The binder covers a surface of the metallopeptidase ImmA where exposed leucine and methionine side chains lie among loops bearing polar and charged groups. It is a 66-residue minibinder that meets this surface with helices 1 and 3. All structures and outcomes here are predicted by computation, and none is measured.

Target sequence: MDIKKDVEHLIGSHNTNNPFIIANNLNIILIYSDMKNTLGFFNKYKRSKFIHLNNKIPDNLKNFVCAHELGHAIRHADMNTPFLKSHTLFSTDKIEREANTFAVELLMPDSLVKKSECSIYLLAMALGIPGKLADLKK

Starting binder: PTANERGLAILQRSVDNLRKQGAPEADELQAAVDDLIENGATKEEIEALGARTMKANDDQEERFLQ

Predicted structure:
């Protein structure tokens, strides 16, 4: 399944690319807590989906972390894995790369890129997308 | 604002964020941003400083996770 196409349909369906608003629309529960060595994670419990966000996420990265976990909630919720690793720019896991790609496409949609007069790298920086991940944009 | 002025504004905001986080690169990057503002910047110079600033952002995220 093409991640970019799925994200474009999601933006159209919700009329926003704000990951916090989309999560709320999908009845995904946002939990804020202090965490060690992670920015956030996704889990399911009974019939509910949860995105957990570290209270200490730097302000400029909050949208990216939320978008990354939303990617797990949409694309990976039904996978039979013992745990999902919540991570940002350093994981090479296929599942984590898919969540990173989801986040990049959500936060930096083609319509925004076309309107921009700067490189995708400067645009990614402005949008709080980790620099190592800007090239995931297709 | 011109494309270069927007680029410099993006750089300044990124350096401000690094300073708030206590990143060791912040003072050096601020001096570089100030130099581009004072002396005029080409698009190429702005993009080069952008690459340096992105590297610093990535390194600061790694520090946060450690």
């Amino acid at each position: 399944m093409d991640i970019k196409k799925d994200v474009e349909h999601l933006i159209g369906s919700h009329n926003t690319n704000n990951p916090f608003i989309i999560a709320n629309n999908l009845n995904i529960i946002l939990i804020y807590s202090d965490m060690k060595n992670t920015l956030g994670f996704f889990n399911k419990y009974k019939r509910s989906k949860f995105i957990h966000l570290n209270n200490k996420i730097p302000d400029n990265l909050k949208n990216f972390v939320c978008a990354h976990e939303l990617g797990h909630a949409i694309r990976h919720a039904d996978m039979n894995t013992p745990f999902l690793k919540s991570h940002t720019l350093f994981s090479t896991d296929k599942i984590e790369r898919e969540a990173n790609t989801f986040a990049v496409e959500l936060l930096m949609p083609d319509s925004l890129v076309k309107k921009s007069e700067c490189s995708i790298y400067l645009l990614a920086m402005a949008l709080g997308i980790p620099g190592k991940l800007a090239d995931l944009k297709k | 604002p011109t494309a270069n002025e927007r680029g410099l504004a993006i750089l300044q905001r990124s350096v401000d964020n690094l300073r708030k986080q206590g990143a060791p690169e912040a003072d050096e990057l601020q001096a570089a941003v100030d130099d581009l503002i004072e002396n005029g910047a080409t698009k190429e110079e702005i993009e080069a400083l952008g690459a340096r600033t992105m590297k610093a952002n990535d390194d600061q995220e790694e520090r946060f996770l450690q």

Swaps are always in the binder. Each mutant is built on, and compared with, the best design so far, called the incumbent, which at first is the starting binder.

## Mutant 1

S14→L + E47→N replaces a helix 1 serine resting on target M125, and a helix 3 glutamate that hydrogen-bonds to target S119 and touches L122. Computed binding goes down sharply. No reliable binding pose emerges, so there are no new contacts to explain the loss.

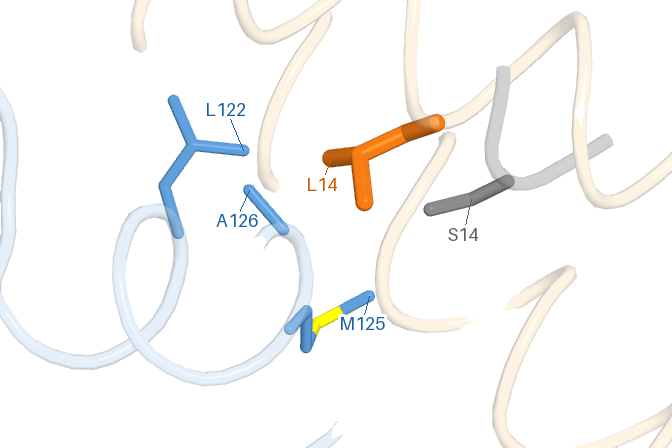
S14→L near target L122, M125 and A126, with the old side chain gray, the new one orange and target residues blue. In every panel, a dashed line is a polar contact in that particular model; the text counts only contacts that most of the models share.

## Mutant 2

R6→K + S14→I alters helix 1, where the arginine forms a salt bridge with target E117 and the serine meets M125. Predicted binding is greatly reduced. Lysine keeps the bridge and isoleucine contacts target L122, M125 and A126, but the binder shifts and its E47 loses hold. Position 14 may have little room for bulk, though neither swap there is tested alone.

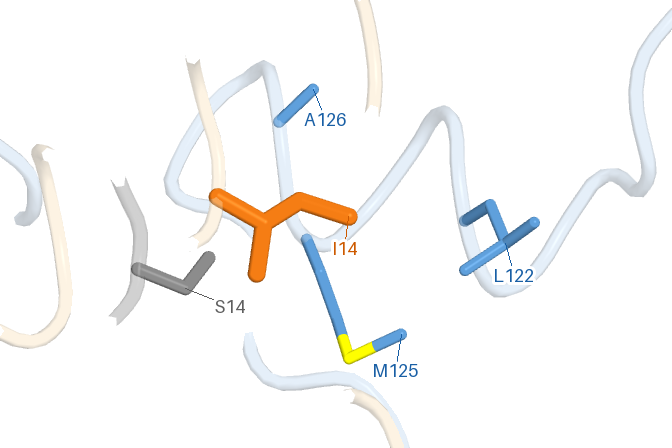
S14→I beside target L122, M125 and A126.

## Mutant 3

In helix 3, N57→A + F64→I replaces an asparagine grazing target M125 and a ring lying against target L39 and K56. The mutant is predicted to bind more weakly. Alanine makes no lasting contact and isoleucine meets target P58 instead, suggesting that the ring's reach matters.

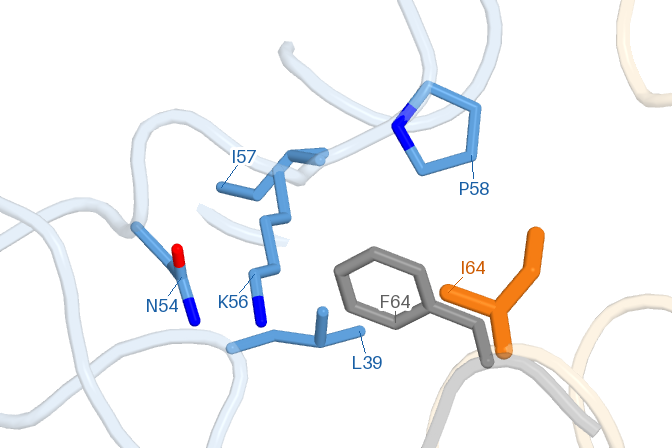
F64→I near target L39, K56 and P58.

## Mutant 4

R6→E + L65→A reverses the charge facing target E117 and trims a helix 3 leucine touching target T38 and L39. The pair is expected to reduce affinity. The binder shifts, and both new residues only skim the target. Charge repulsion, lost hydrophobic packing or both could be responsible.

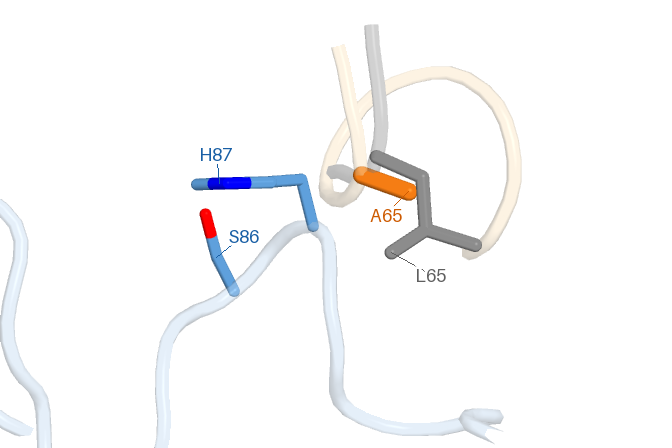
L65→A near target S86 and H87, with the old binder overlaid on the new pose.

## Mutant 5

T53→W + E61→H changes helix 3, where the threonine contacts target M125 and the glutamate lies against target L61 and L89. Computed binding goes down. Tryptophan stays on M125, histidine keeps only target L61, and binder E47 loses its contacts. The bulky indole may disturb how the helix sits.

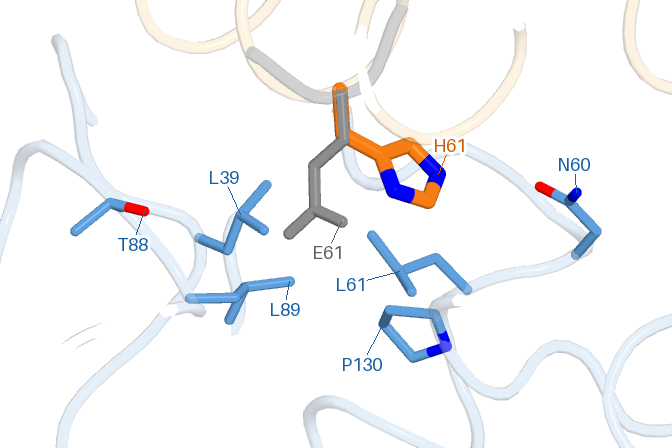
E61→H near target L61 and L89.

## Mutant 6

T53→I + N57→L replaces two polar residues a helical turn apart, the first resting on target M125 and the second just brushing it. Predicted binding is improved, and both swaps enter the incumbent. Both new side chains press against M125, whose nonpolar thioether probably suits aliphatic neighbors. Their separate contributions are unknown.

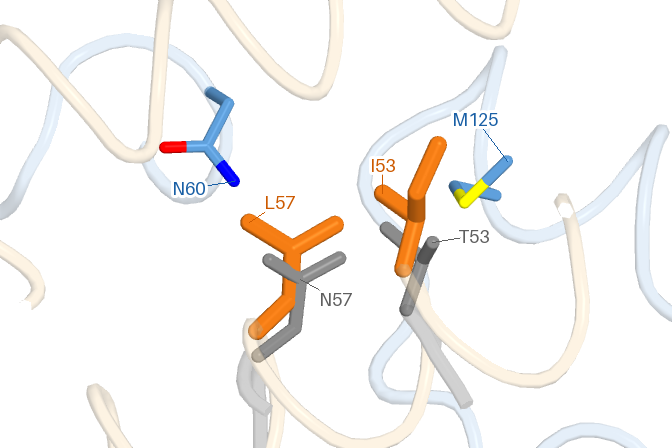
T53→I + N57→L with target N60 and M125.

## Mutant 7

D58→Y + E62→W removes two helix 3 acids. The aspartate hydrogen-bonds to the backbone of target G131 and K132, while the glutamate touches target F90 and pairs with K132. The mutant is predicted to bind far more weakly. Tyrosine turns to F90 and tryptophan finds no stable partner, so the lost polar bonds are the likely cost.

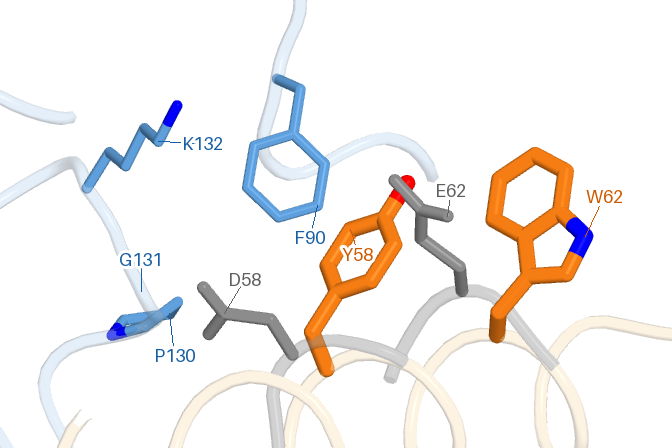
D58→Y + E62→W near target F90, G131 and K132.

## Mutant 8

K43→R + D58→N changes helix 3 residues that hydrogen-bond to the target backbone, the lysine at E117 and the aspartate at G131 and K132. Computed binding drops steeply. Both replacements make only glancing contact. Asparagine is about the size of aspartate, which suggests that the carboxylate itself matters, although the arginine may contribute.

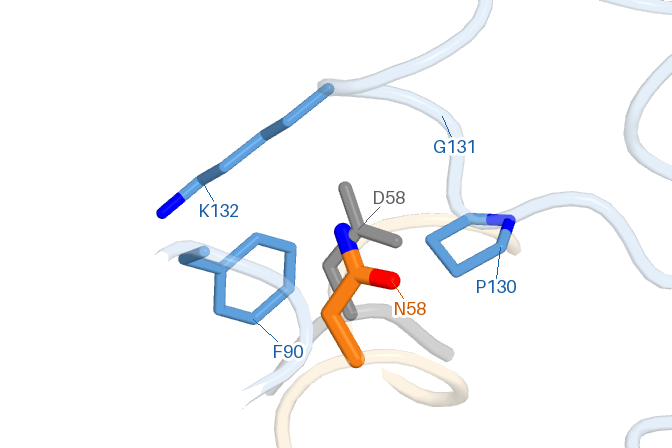
D58→N beside target P130, G131 and K132.

## Mutant 9

In helix 1, G7→I + I10→V replaces a glycine at the edge of target L122 and an isoleucine seated on L122 and A126. This is expected to reduce affinity greatly. The new isoleucine meets target C118, valine sits on M125 and A126, and binder E47 parts from target L122. Disrupted packing around L122 is a plausible cause.

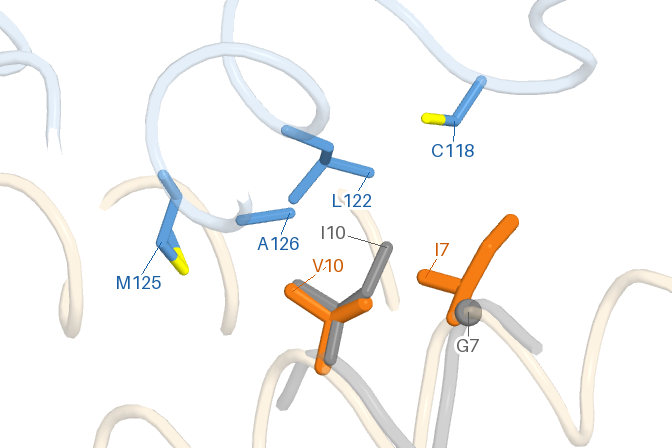
G7→I + I10→V near target C118, L122, M125 and A126.

## Mutant 10

D58→Y + E61→F exchanges the aspartate bonded to target G131 and K132, and the glutamate now touching target L61 and P130. Predicted binding is much reduced. Phenylalanine reaches target L39, L61, S86 and L89, while tyrosine again trades the backbone bonds for F90. That loss probably outweighs any benefit from the added packing.

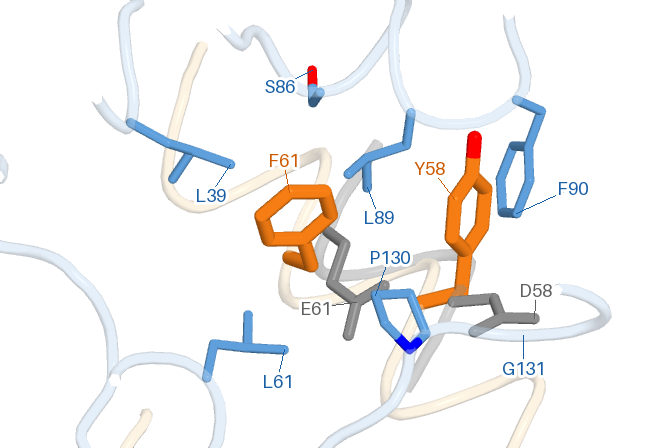
D58→Y + E61→F among target L39, L61, L89 and F90.

## Mutant 11

E47→W + E62→M replaces the glutamate hydrogen-bonded to target S119 and the one contacting target F90 and K132. Computed binding falls a long way. Tryptophan still touches S119 and methionine F90, but the hydrogen bonds and salt bridge are gone. Nonpolar contact seems a poor substitute at one or both sites.

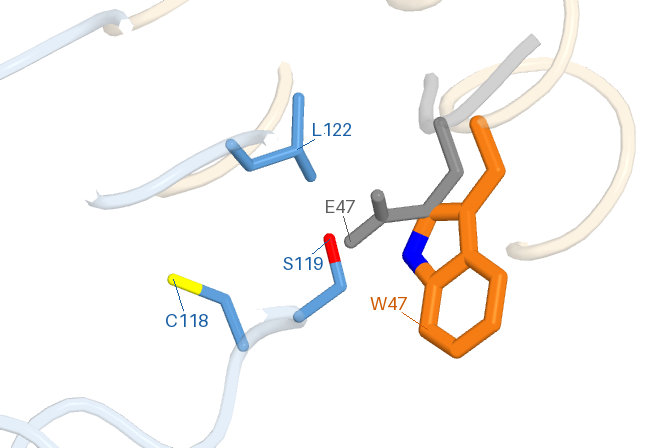
E47→W near target S119 and L122.

## Mutant 12

Q21→I + F64→L alters a helix 1 glutamine that touches target P58 and hydrogen-bonds to N60, plus the ring on target L39 and K56. Weaker binding is predicted. Isoleucine only grazes its neighbors and leucine has no persistent contact, probably because one lacks the amide and the other the ring's reach.

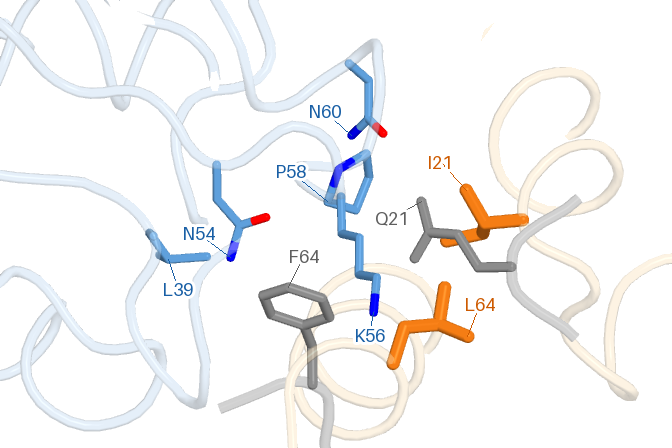
Q21→I + F64→L near target L39, K56, P58 and N60.

## Mutant 13

D58→H + E61→G replaces the aspartate on the target's G131 and K132 backbone and the glutamate against target L61 and P130. A large reduction in affinity is expected. Histidine moves to target F90, as tyrosine does, and glycine scarcely reaches S86. The missing backbone bonds are again suspect, and glycine may also loosen the helix.

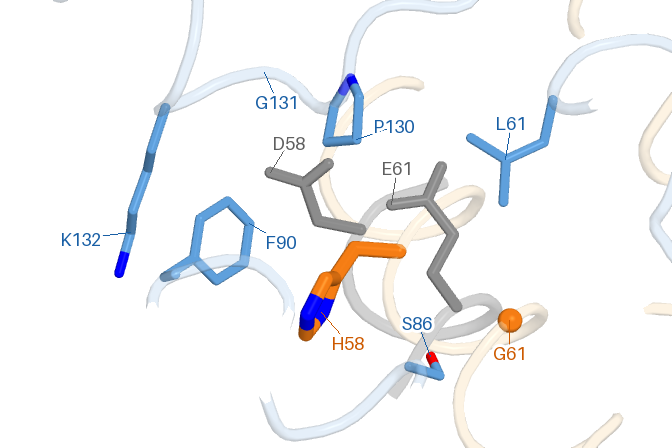
D58→H + E61→G near target S86, F90, G131 and K132.

## Mutant 14

G7→A + I10→M changes the glycine skimming target L122 and the isoleucine on L122 and A126. Computed binding goes down markedly. Alanine remains marginal, while methionine keeps A126 and exchanges L122 for target C118. Position 10 leaves L122 in mutant 9 too, but these modest contact changes do not fully explain so large a drop.

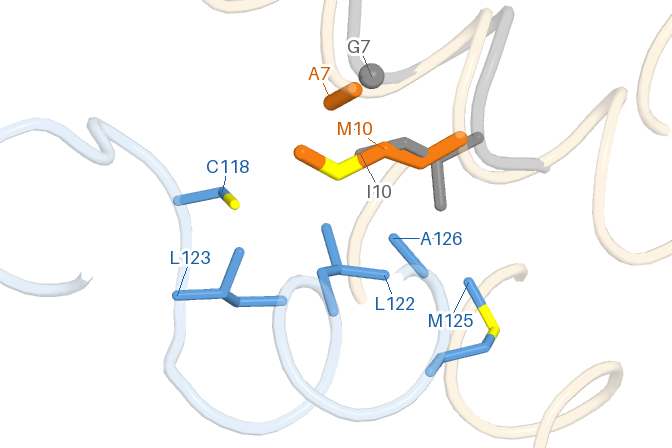
G7→A + I10→M near target C118, L122 and A126.

## Mutant 15

R6→M + E61→L replaces the arginine paired with target E117 and the glutamate against target L61 and P130. The mutant is predicted to bind more tightly and becomes the incumbent, with both swaps kept. Methionine merely brushes target C118, whereas leucine nestles among target L39, L61, L89 and P130. Exchanging a charge for a hydrocarbon in this oily patch probably helps, though neither swap is isolated.

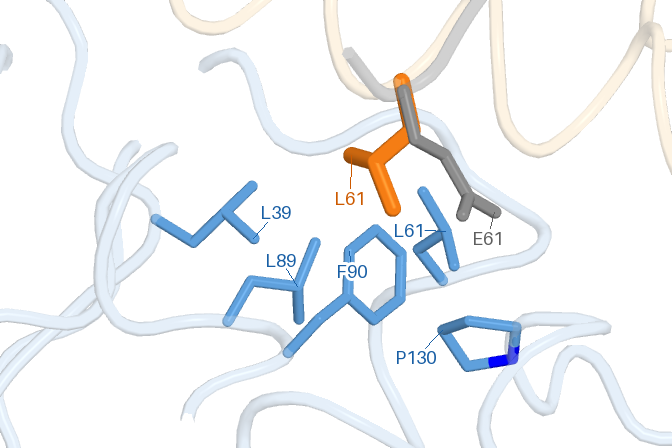
E61→L among target L39, L61, L89 and P130.

## Mutant 16

F64→V + L65→M changes the ring now on target L39, K56 and P58, and the leucine on target T38, L39, K85 and S86. Predicted binding is reduced. Valine has no lasting contact, and methionine keeps L39 and S86, adding a backbone hydrogen bond to S86. As with the other aliphatic replacements at 64, losing the ring is a likely cause.

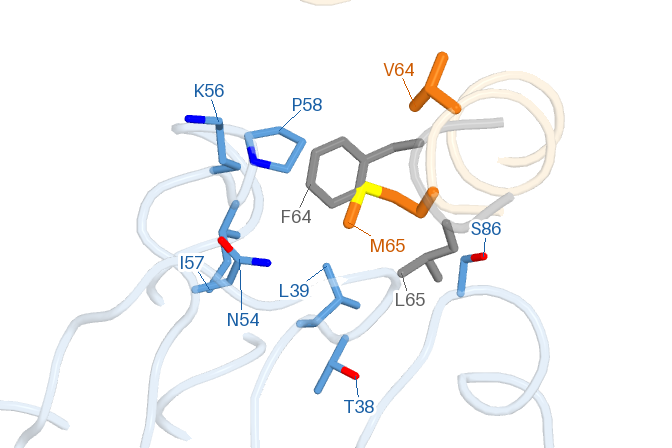
F64→V + L65→M near target L39, K56, P58 and S86.

## Mutant 17

A3→G + L65→F replaces a helix 1 alanine touching target E117 and the leucine spanning target T38, L39, K85 and S86. Computed binding goes down. Glycine makes a backbone hydrogen bond to E117, and phenylalanine lies on target N37, T38, L39 and N54. Leaving the K85 and S86 loop may hurt, as may glycine's flexibility.

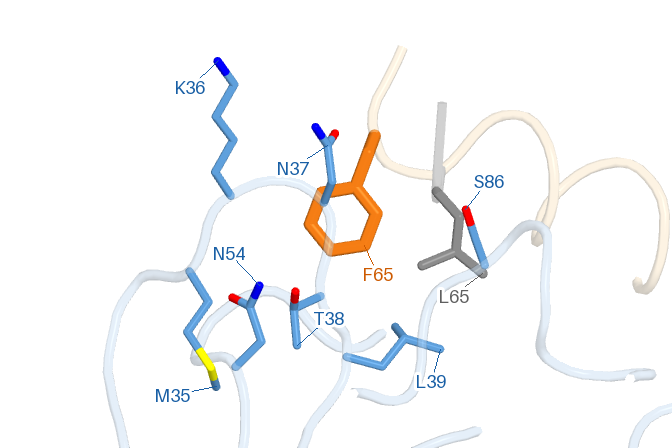
L65→F near target N37, T38, L39 and N54.

## Mutant 18

In helix 3, E47→F + G50→E changes the glutamate bonded to target S119 and a glycine lightly touching target L122 and M125. The swaps are expected to reduce affinity. Phenylalanine finds no stable contact, while the new glutamate hydrogen-bonds to S119 and the L122 backbone. Binder A3, D58 and E62 lose packing, so moving the acid may unsettle the wider fit.

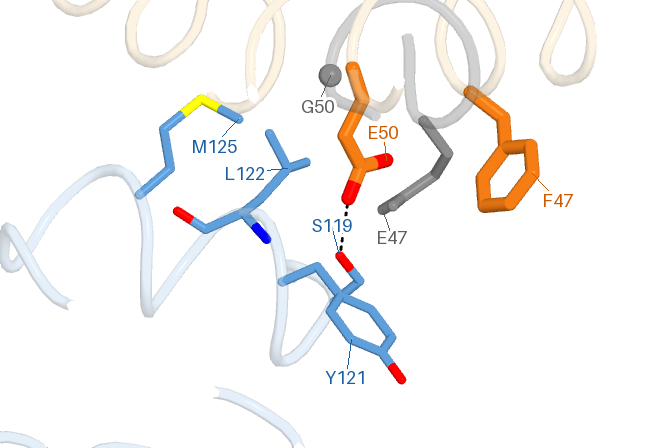
E47→F + G50→E near target S119, L122 and M125.

## Mutant 19

Q21→S + D58→E shortens the residue contacting target P58 and N60 and lengthens the acid bonded to target G131 and K132. Much weaker binding is predicted. Serine loses touch, and glutamate meets target F90 and forms a salt bridge with K132 but lacks the backbone bonds. Charge alone seems insufficient at 58, though the serine may share the blame.

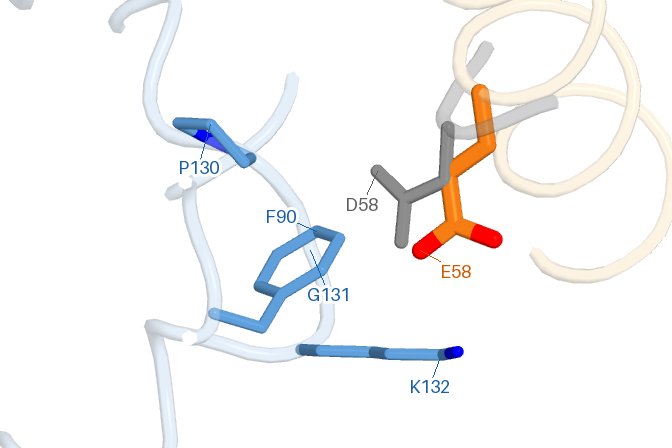
D58→E near target F90, G131 and K132.

## What ImmA wants from a binder

The best design is mutant 15, which carries R6→M + T53→I + N57→L + E61→L and is predicted to bind far more tightly than the start.

Final binder: PTANEMGLAILQRSVDNLRKQGAPEADELQAAVDDLIENGATKEEIEALGARIMKALDDQLERFLQ

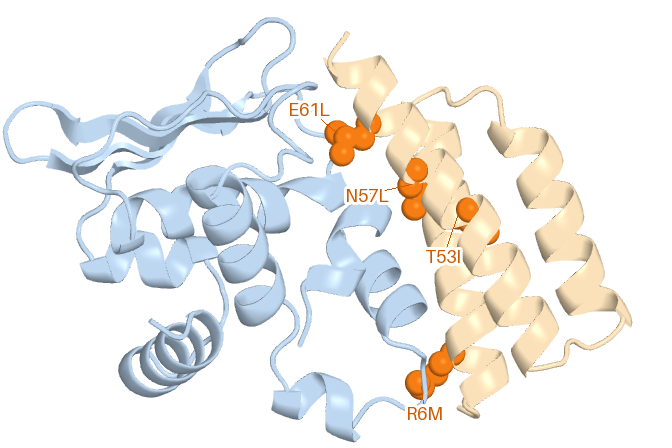
The final complex, with the target pale blue, the binder pale orange and side chains that differ from the start as orange spheres.

The predictions favor aliphatic side chains over two hydrophobic patches: binder I53 and L57 join M54 on target M125, and binder L61 sits among target L39, L61, L89 and P130. They also favor keeping isoleucine at 10 against target L122 and A126, and phenylalanine at 64 and leucine at 65 around target L39.

Among polar contacts, the clearest predicted preference is aspartate at 58, bonded to the backbone of target G131 and K132. Every mutant replacing it loses heavily, even with asparagine or glutamate. The favored designs also keep binder E47 on target S119, binder Q21 on target N60 and binder E62 by target K132, whereas the salt bridge from position 6 appears dispensable.

Because swaps come in pairs, rules for single positions remain inferences. With that caution, the predictions argue against bulk at 7 or 14, smaller side chains at 64, and trading well-placed hydrogen bonds for large hydrophobic groups.